The target is a DUF7660 domain-containing protein from a Chitinophagaceae bacterium, possibly a single domain of it.

Target sequence: MQFPDTNNINSRESFIEFIELLHADLNQNKEKWENSTLETFLETLAQYAKDIQGYYDYSTPGINADTPSWKVFADMLIGASVYE

Starting design, a nanobody (VHH): QVQLQESGGGLVQAGDSLRLSCAASGRTLKGVAMGWFRQAPGKEREFVAASSRRTKYADSVKGRFTISRNNAKNTVYLQMNSLKPEDTAVYYCVARPFPSRKRITDPDSMDYWGQGTQVTVSS

All structures and binding effects here are computed, and none is measured. Numbering runs sequentially along each chain, without an antibody scheme, and edited positions always belong to the binder.

The nanobody engages the target with all three binding loops. CDR1 lies against target D57 and Y58. CDR2 reaches target N35, T44, Q47 and Y83, and forms salt bridges with E34 and the terminal E84. CDR3 covers target Y48, Y55, Y58 and V82, while its arginines pair with target D25, E34 and E84. Each step edits the parent sequence, meaning the best design so far.

## Step 1

Problem: Binder S100 grazes target V82, I104 holds E84 through packing and a backbone hydrogen bond, and Y112 contacts and hydrogen-bonds to Y58. What follows from S to V at position 100, I to Y at 104 and Y to V at 112?

Solution: The variant is inferior by the score and is dropped. Its placement is uncertain, so contacts cannot explain the loss.

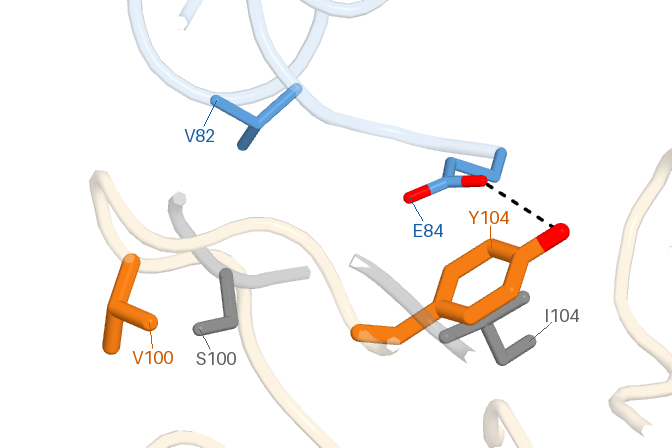
I to Y at position 104 and S to V at 100 near target V82 and E84, with old side chains gray, new ones orange and target residues blue. Throughout, dashed lines are the polar contacts of just the one model drawn; the text follows the consensus of the predictions, so the two can differ.

## Step 2

Problem: Binder K30 brushes target K50, D51 and G54, and K56 forms a salt bridge with E84. How do K to R at position 30 and K to Y at 56 fare?

Solution: Predicted binding is essentially unchanged, and the parent stays. R30 remains peripheral. Y56 rests against target E84 and hydrogen-bonds to its backbone, which may compensate for the lost charge pair.

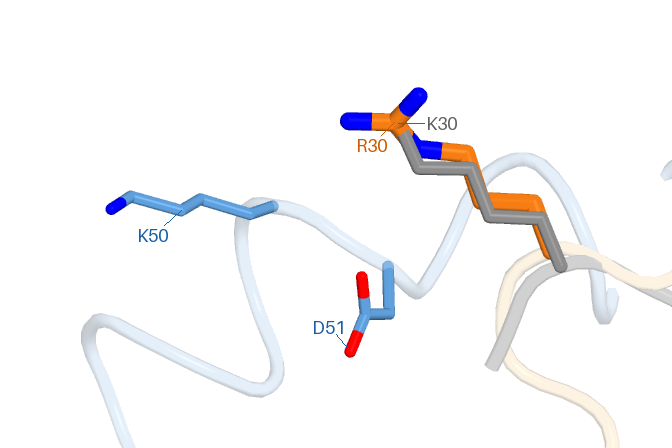
K to R at position 30, with target K50 and D51.

## Step 3

Problem: Binder P97 sits against target Y58, and I104 against E84. What is the effect of P to V at position 97 and I to K at 104?

Solution: The predicted effect is negative, and neither edit is kept. No reliable binding geometry emerges. Proline may brace CDR3, or isoleucine's packing may matter more than a positive charge near target E84.

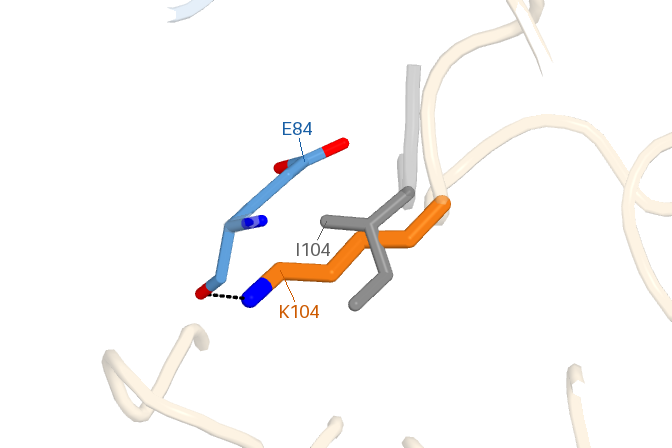
I to K at position 104, beside target E84.

## Step 4

Problem: Binder G31 lightly touches target D51 and Y83, while R53 hydrogen-bonds to N35 and T44 and lies along Q47 and Y83. What about G to L at position 31 with R to S at 53?

Solution: This pair is predicted to diminish binding and is discarded. The model cannot place it dependably. Serine is probably too short to span arginine's site, although leucine may contribute.

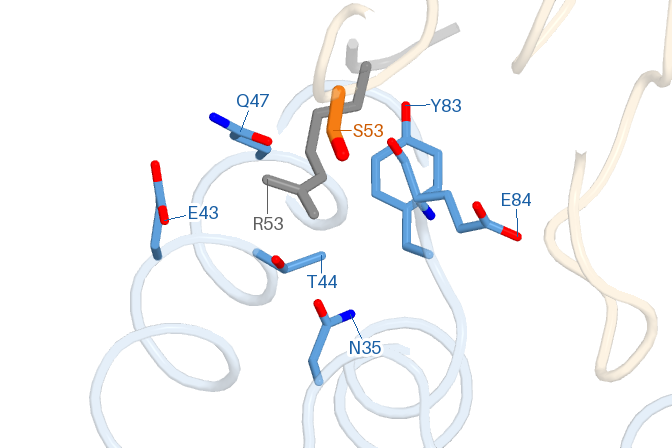
R to S at position 53, with target N35, T44, Q47 and Y83.

## Step 5

Problem: Binder P99 nestles among target Y48, V82 and Y83. R103 pairs with target E34 and hydrogen-bonds to the E31 backbone. How do P to F at position 99 and R to K at 103 compare?

Solution: The variant is level with the parent by the score and is not adopted. F99 reaches target Y55, I78 and G79, but binder F98 loses Y58 and S59, so gains may cancel losses. K103 preserves the salt bridge.

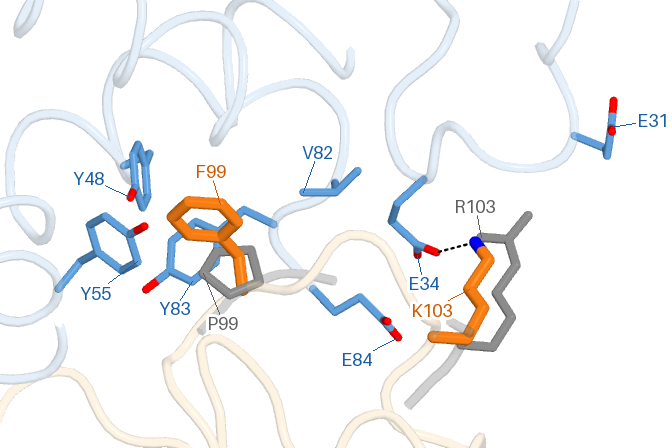
P to F at position 99 and R to K at 103, with target E34, Y48 and V82.

## Step 6

Problem: Binder S52 skims target Y83 and E84, and Y112 engages Y58. What comes of S to G at position 52 and Y to H at 112?

Solution: The predicted effect is neutral, leaving the parent in place. G52 remains marginal. Histidine, another polar ring, keeps both the packing and the hydrogen bond with target Y58, which likely explains the tolerance.

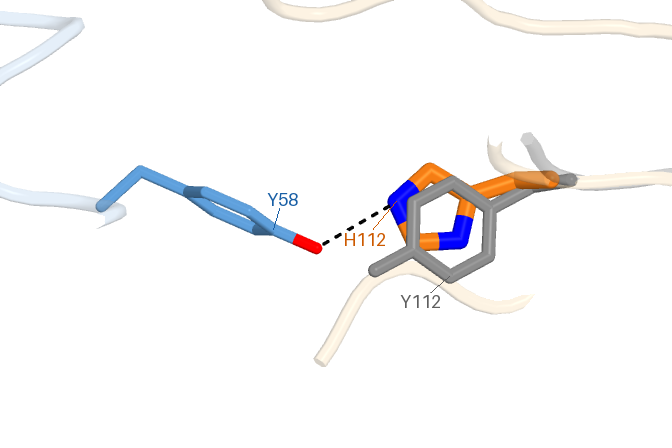
Y to H at position 112, beside target Y58.

## Step 7

Problem: Binder P99 contacts target Y48, V82 and Y83, whereas K102 only grazes E84. What happens with P to F at position 99 and K to G at 102?

Solution: The variant is predicted to bind more weakly and is set aside, its pose unresolved. Since F99 is tolerated in step 5, suspicion falls on G102 or the combination. Glycine may loosen the loop.

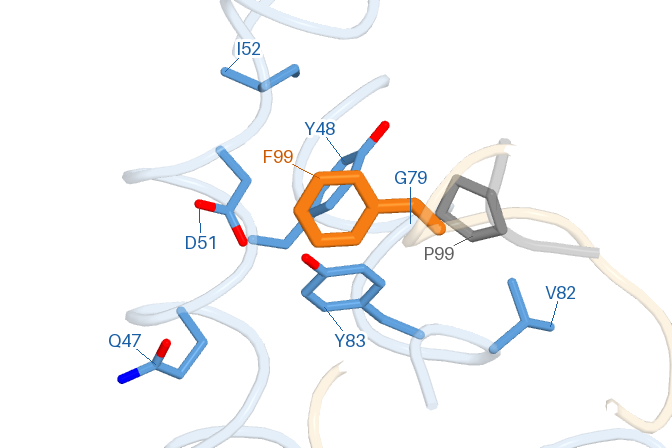
P to F at position 99, laid onto the parent's pose, with target Y48, V82 and Y83.

## Step 8

Problem: Binder R27 leans on target Y58. R101 lies against target F3 and the like-charged K32 while pairing with D25. How do R to K at position 27 and R to W at 101 perform?

Solution: Predicted binding hardly moves, so the parent continues. K27 still meets target Y58, and W101 covers F3 and V82. Hydrophobic contact and relief from repulsion may offset the missing salt bridge.

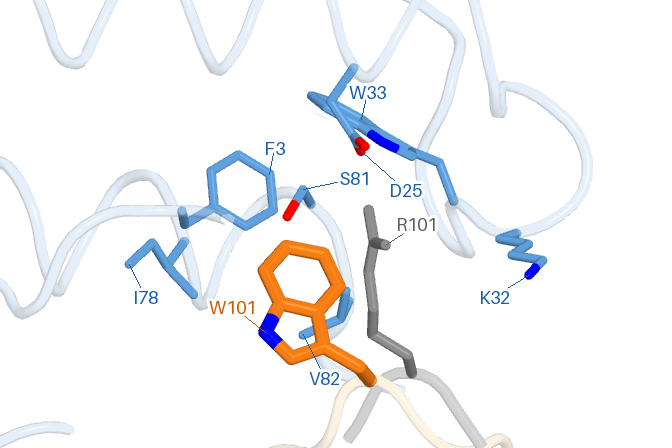
R to W at position 101, with target F3, D25, K32 and V82.

## Step 9

Problem: Binder K56 and R96 both pair with target E84, and R103 with E34. What results from K to R at position 56, R to G at 96 and R to L at 103?

Solution: The edits are predicted to diminish binding, and none is retained. The complex is poorly defined, but removing positive charges that face target glutamates is a plausible cause.

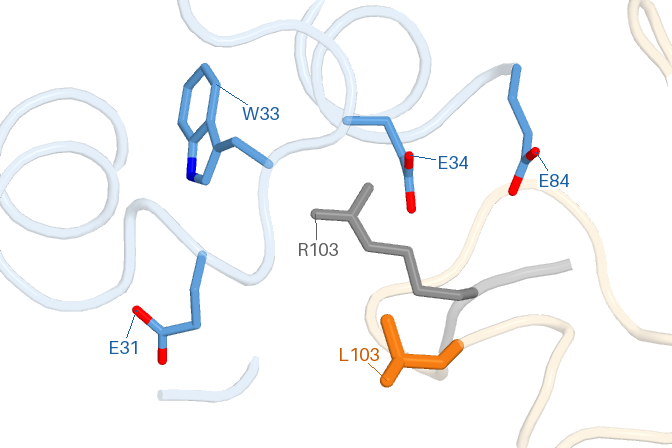
R to L at position 103, with target E31 and E34.

## Step 10

Problem: Binder K30 sits loosely near target D51, and R103 engages E31 and E34. What do K to D at position 30 and R to N at 103 do?

Solution: Their predicted effect is negative, and the parent stands. There is no trustworthy pose to inspect. Aspartate could repel target D51, and neutral asparagine cannot form a salt bridge with E34.

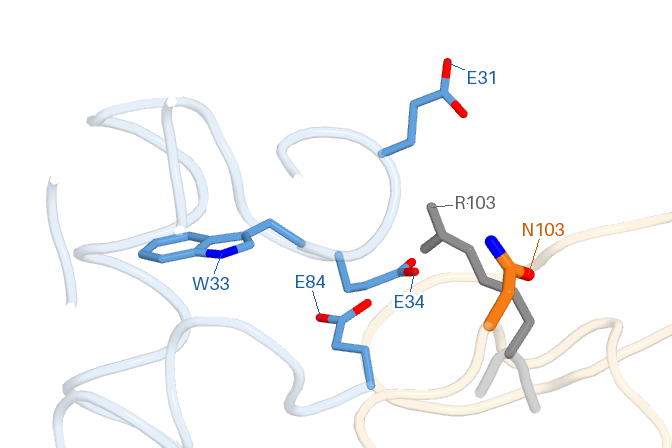
R to N at position 103, with target E31 and E34.

## Step 11

Problem: Binder R53 spans target N35, T44, Q47 and Y83, and Y112 meets Y58. How do R to K at position 53 and Y to H at 112 turn out?

Solution: The score shows no real difference, so the parent remains. K53 keeps the hydrogen bonds to target N35 and T44, and H112 the one to Y58. Lysine's length and charge seem to stand in for arginine's.

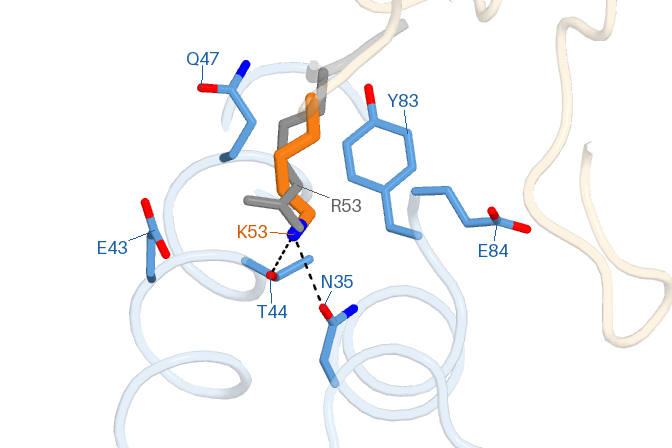
R to K at position 53, with target N35, T44 and Y83.

## Step 12

Problem: Binder R96 pairs with target E84, and F98 lies across Y55, Y58 and S59. Where do R to K at position 96 and F to T at 98 lead?

Solution: The variant is superior by the score and becomes the parent sequence. K96 keeps the salt bridge, while T98 contacts only target Y55. A large ring is evidently dispensable here, but the contacts do not explain the gain.

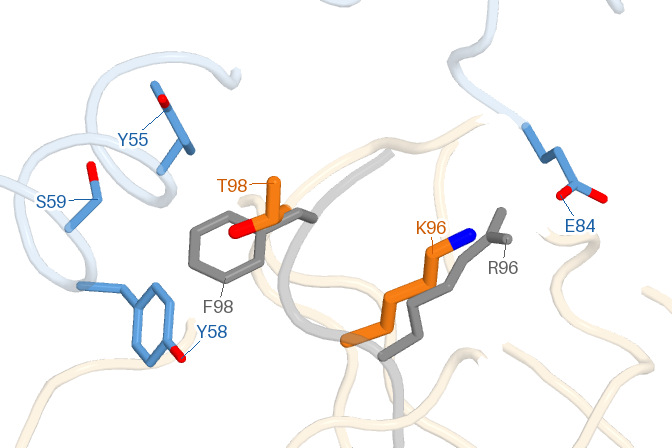
F to T at position 98 and R to K at 96, with target Y55, Y58 and E84.

## Step 13

Problem: Binder T28 now brushes target D57, S52 skims Y83 and E84, and R103 pairs with E34. What about T to V at position 28, S to G at 52 and R to N at 103?

Solution: The variant is predicted to bind far more weakly and is dropped. It finds no convincing placement. G52 is tolerated earlier, whereas every variant lacking a positive charge at 103 loses ground. That implicates N103 without clearing V28.

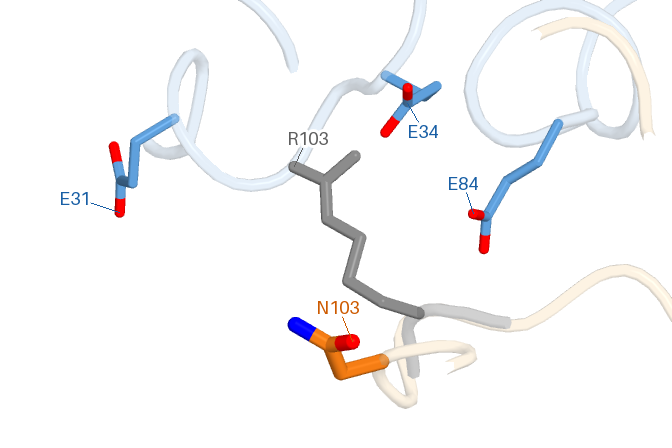
R to N at position 103, near target E31 and E34.

## Step 14

Problem: Binder T98 contacts target Y55, and S100 grazes V82. What is the effect of T to K at position 98 and S to D at 100?

Solution: The pair is predicted to boost binding, and both edits carry forward. K98 still lies against target Y55, D100 stays peripheral, and binder Y112 loosens from Y58. Lysine's long chain may suit an aromatic face, though the contacts reveal no clear cause.

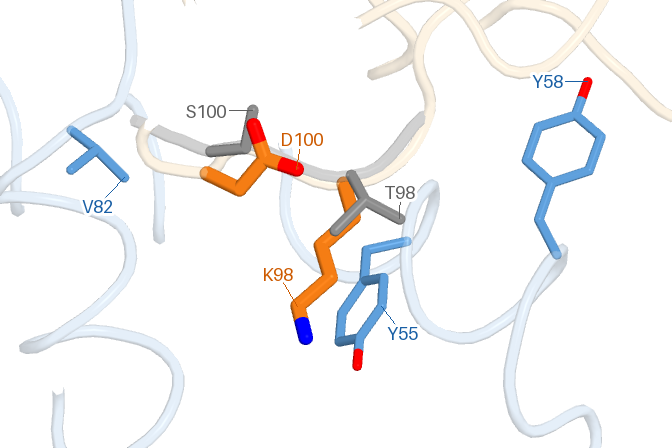
T to K at position 98 and S to D at 100, with target Y55 and V82.

## Step 15

Problem: Binder T28 now makes a backbone hydrogen bond with target Y58, S52 skims Y83 and E84, and R53 hydrogen-bonds to N35 and Q47. How do T to V at position 28, S to G at 52 and R to N at 53 fare?

Solution: The result is inferior by the score and is not kept. V28 has no lasting target contact, and G52 stays marginal. N53 reaches target E84 but loses N35 and T44, while binder R54 trades E34 for E43. The shorter side chain may unsettle CDR2.

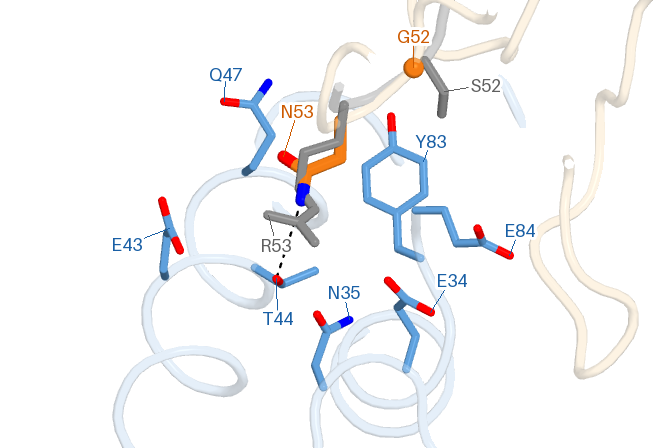
R to N at position 53 and S to G at 52, with target N35, Q47 and E84.

## Step 16

Problem: Binder G31 lightly touches target D51, G54 and Y83, and I104 holds E84. What follows from G to I at position 31 and I to V at 104?

Solution: The predicted effect is strongly negative, so the parent stays. V104 keeps its hold on target E84, but I31 finds no stable partner. The binder shifts, and its R27 loses target D57 and Y58. Isoleucine's branched shape may fit CDR1 poorly.

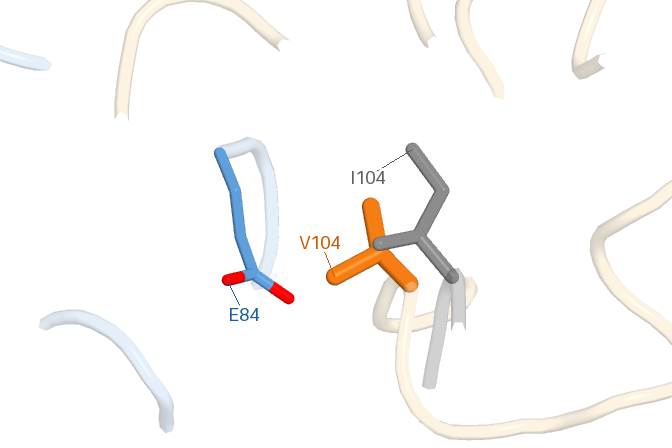
I to V at position 104, beside target E84.

## Step 17

Problem: Binder G31 lies near target D51, G54 and Y83, K56 pairs with E84, and Y112 now only grazes Y58. What comes of G to F at position 31, K to Y at 56 and Y to P at 112?

Solution: The variant is predicted to bind much more tightly and becomes the parent sequence. F31 and P112 both press against target Y58, and Y56 contacts E84 and hydrogen-bonds to its backbone. CDR1 rearranges, bringing binder L29, K30 and V32 against target D57, D51 and Y48, respectively. Since Y56 is part of a neutral pair in step 2, the rings around target Y58 are the likelier cause, though neither is tested alone.

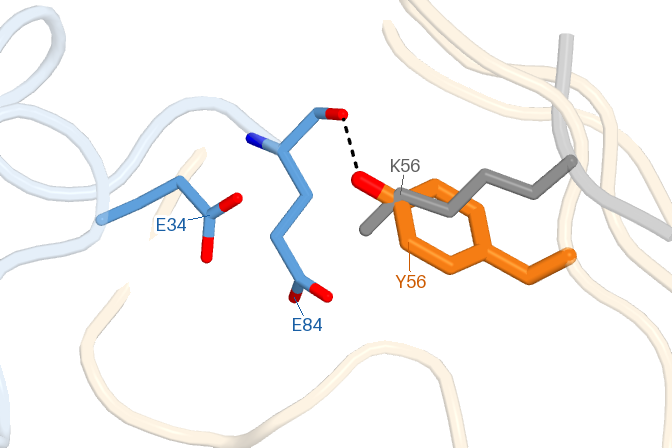
K to Y at position 56, with target E34 and E84.

## Step 18

Problem: Binder R27 hydrogen-bonds to the backbone of target D57, and D100 brushes V82. How do R to H at position 27 and D to Y at 100 compare?

Solution: They are predicted to diminish binding and are discarded. H27 loses consistent contact, Y100 adds little, and binder D111 loses packing and a backbone hydrogen bond with target Y58. Histidine may lack the reach of arginine or lysine.

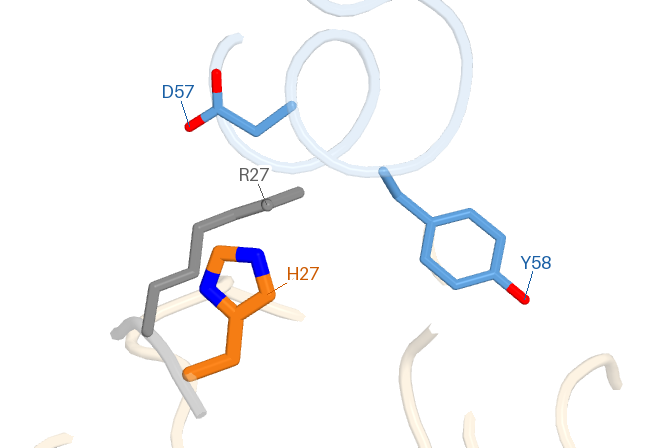
R to H at position 27, with target D57 and Y58.

## Step 19

Problem: Binder R53 hydrogen-bonds to target N35 and the Y83 backbone while lying along T44, Q47 and E84. Binder P97 contacts target Y58. What happens with R to Q at position 53 and P to M at 97?

Solution: The variant is far inferior by the score, and the parent holds. Its docking is uncertain. Losing the charge at 53 or the rigidity at 97 could be responsible, and both ideas fit earlier steps.

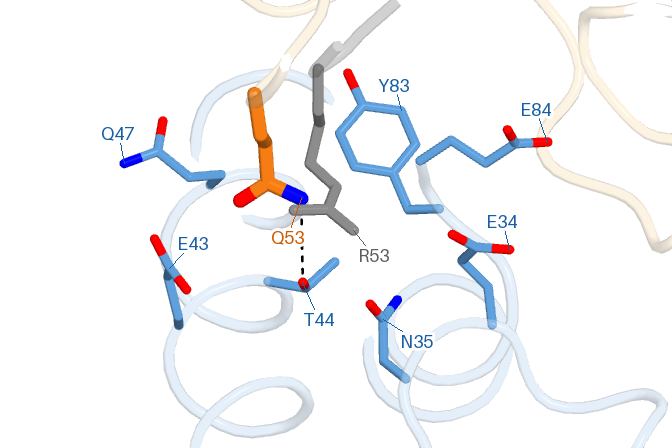
R to Q at position 53, with target N35, T44, Q47 and Y83.

## What this target wants

The best design comes from step 17 and is far superior to the start by the score, with a confidently modelled interface. It differs from the start at F31, Y56, K96, K98, D100 and P112.

Final sequence: QVQLQESGGGLVQAGDSLRLSCAASGRTLKFVAMGWFRQAPGKEREFVAASSRRTYYADSVKGRFTISRNNAKNTVYLQMNSLKPEDTAVYYCVAKPKPDRKRITDPDSMDPWGQGTQVTVSS

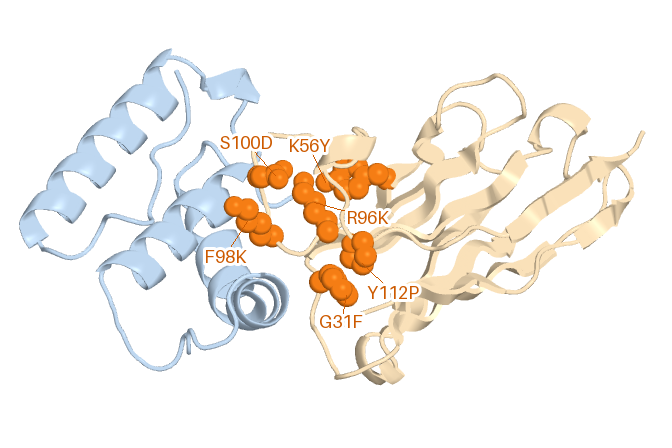
The final complex, with the target pale blue, the binder pale orange and side chains that differ from the start as orange spheres.

The predictions favor surrounding target Y58 with rings, here binder F31, P97 and P112, supported by L29 and hydrogen bonds from D111. Nearby, binder V32 and P99 cover target Y48 and Y83, and K98 lies against Y55.

They also favor long, positive side chains at binder position 53, spanning target N35 to Y83, and at 103, facing target E34. Lysine is tolerated at both. Binder R27 reaches target D57, and K30 and R54 pair with D51 and E34. Binder Y56 and I104 hold target E84 through packing and hydrogen bonds involving backbone atoms. Position 101 accepts arginine or tryptophan.

The predictions disfavor uncharged residues at 53 and 103, leucine or isoleucine at 31, histidine at 27, aspartate at 30, and replacing P97 or I104. Because every step combines edits, these preferences remain inferences about individual positions.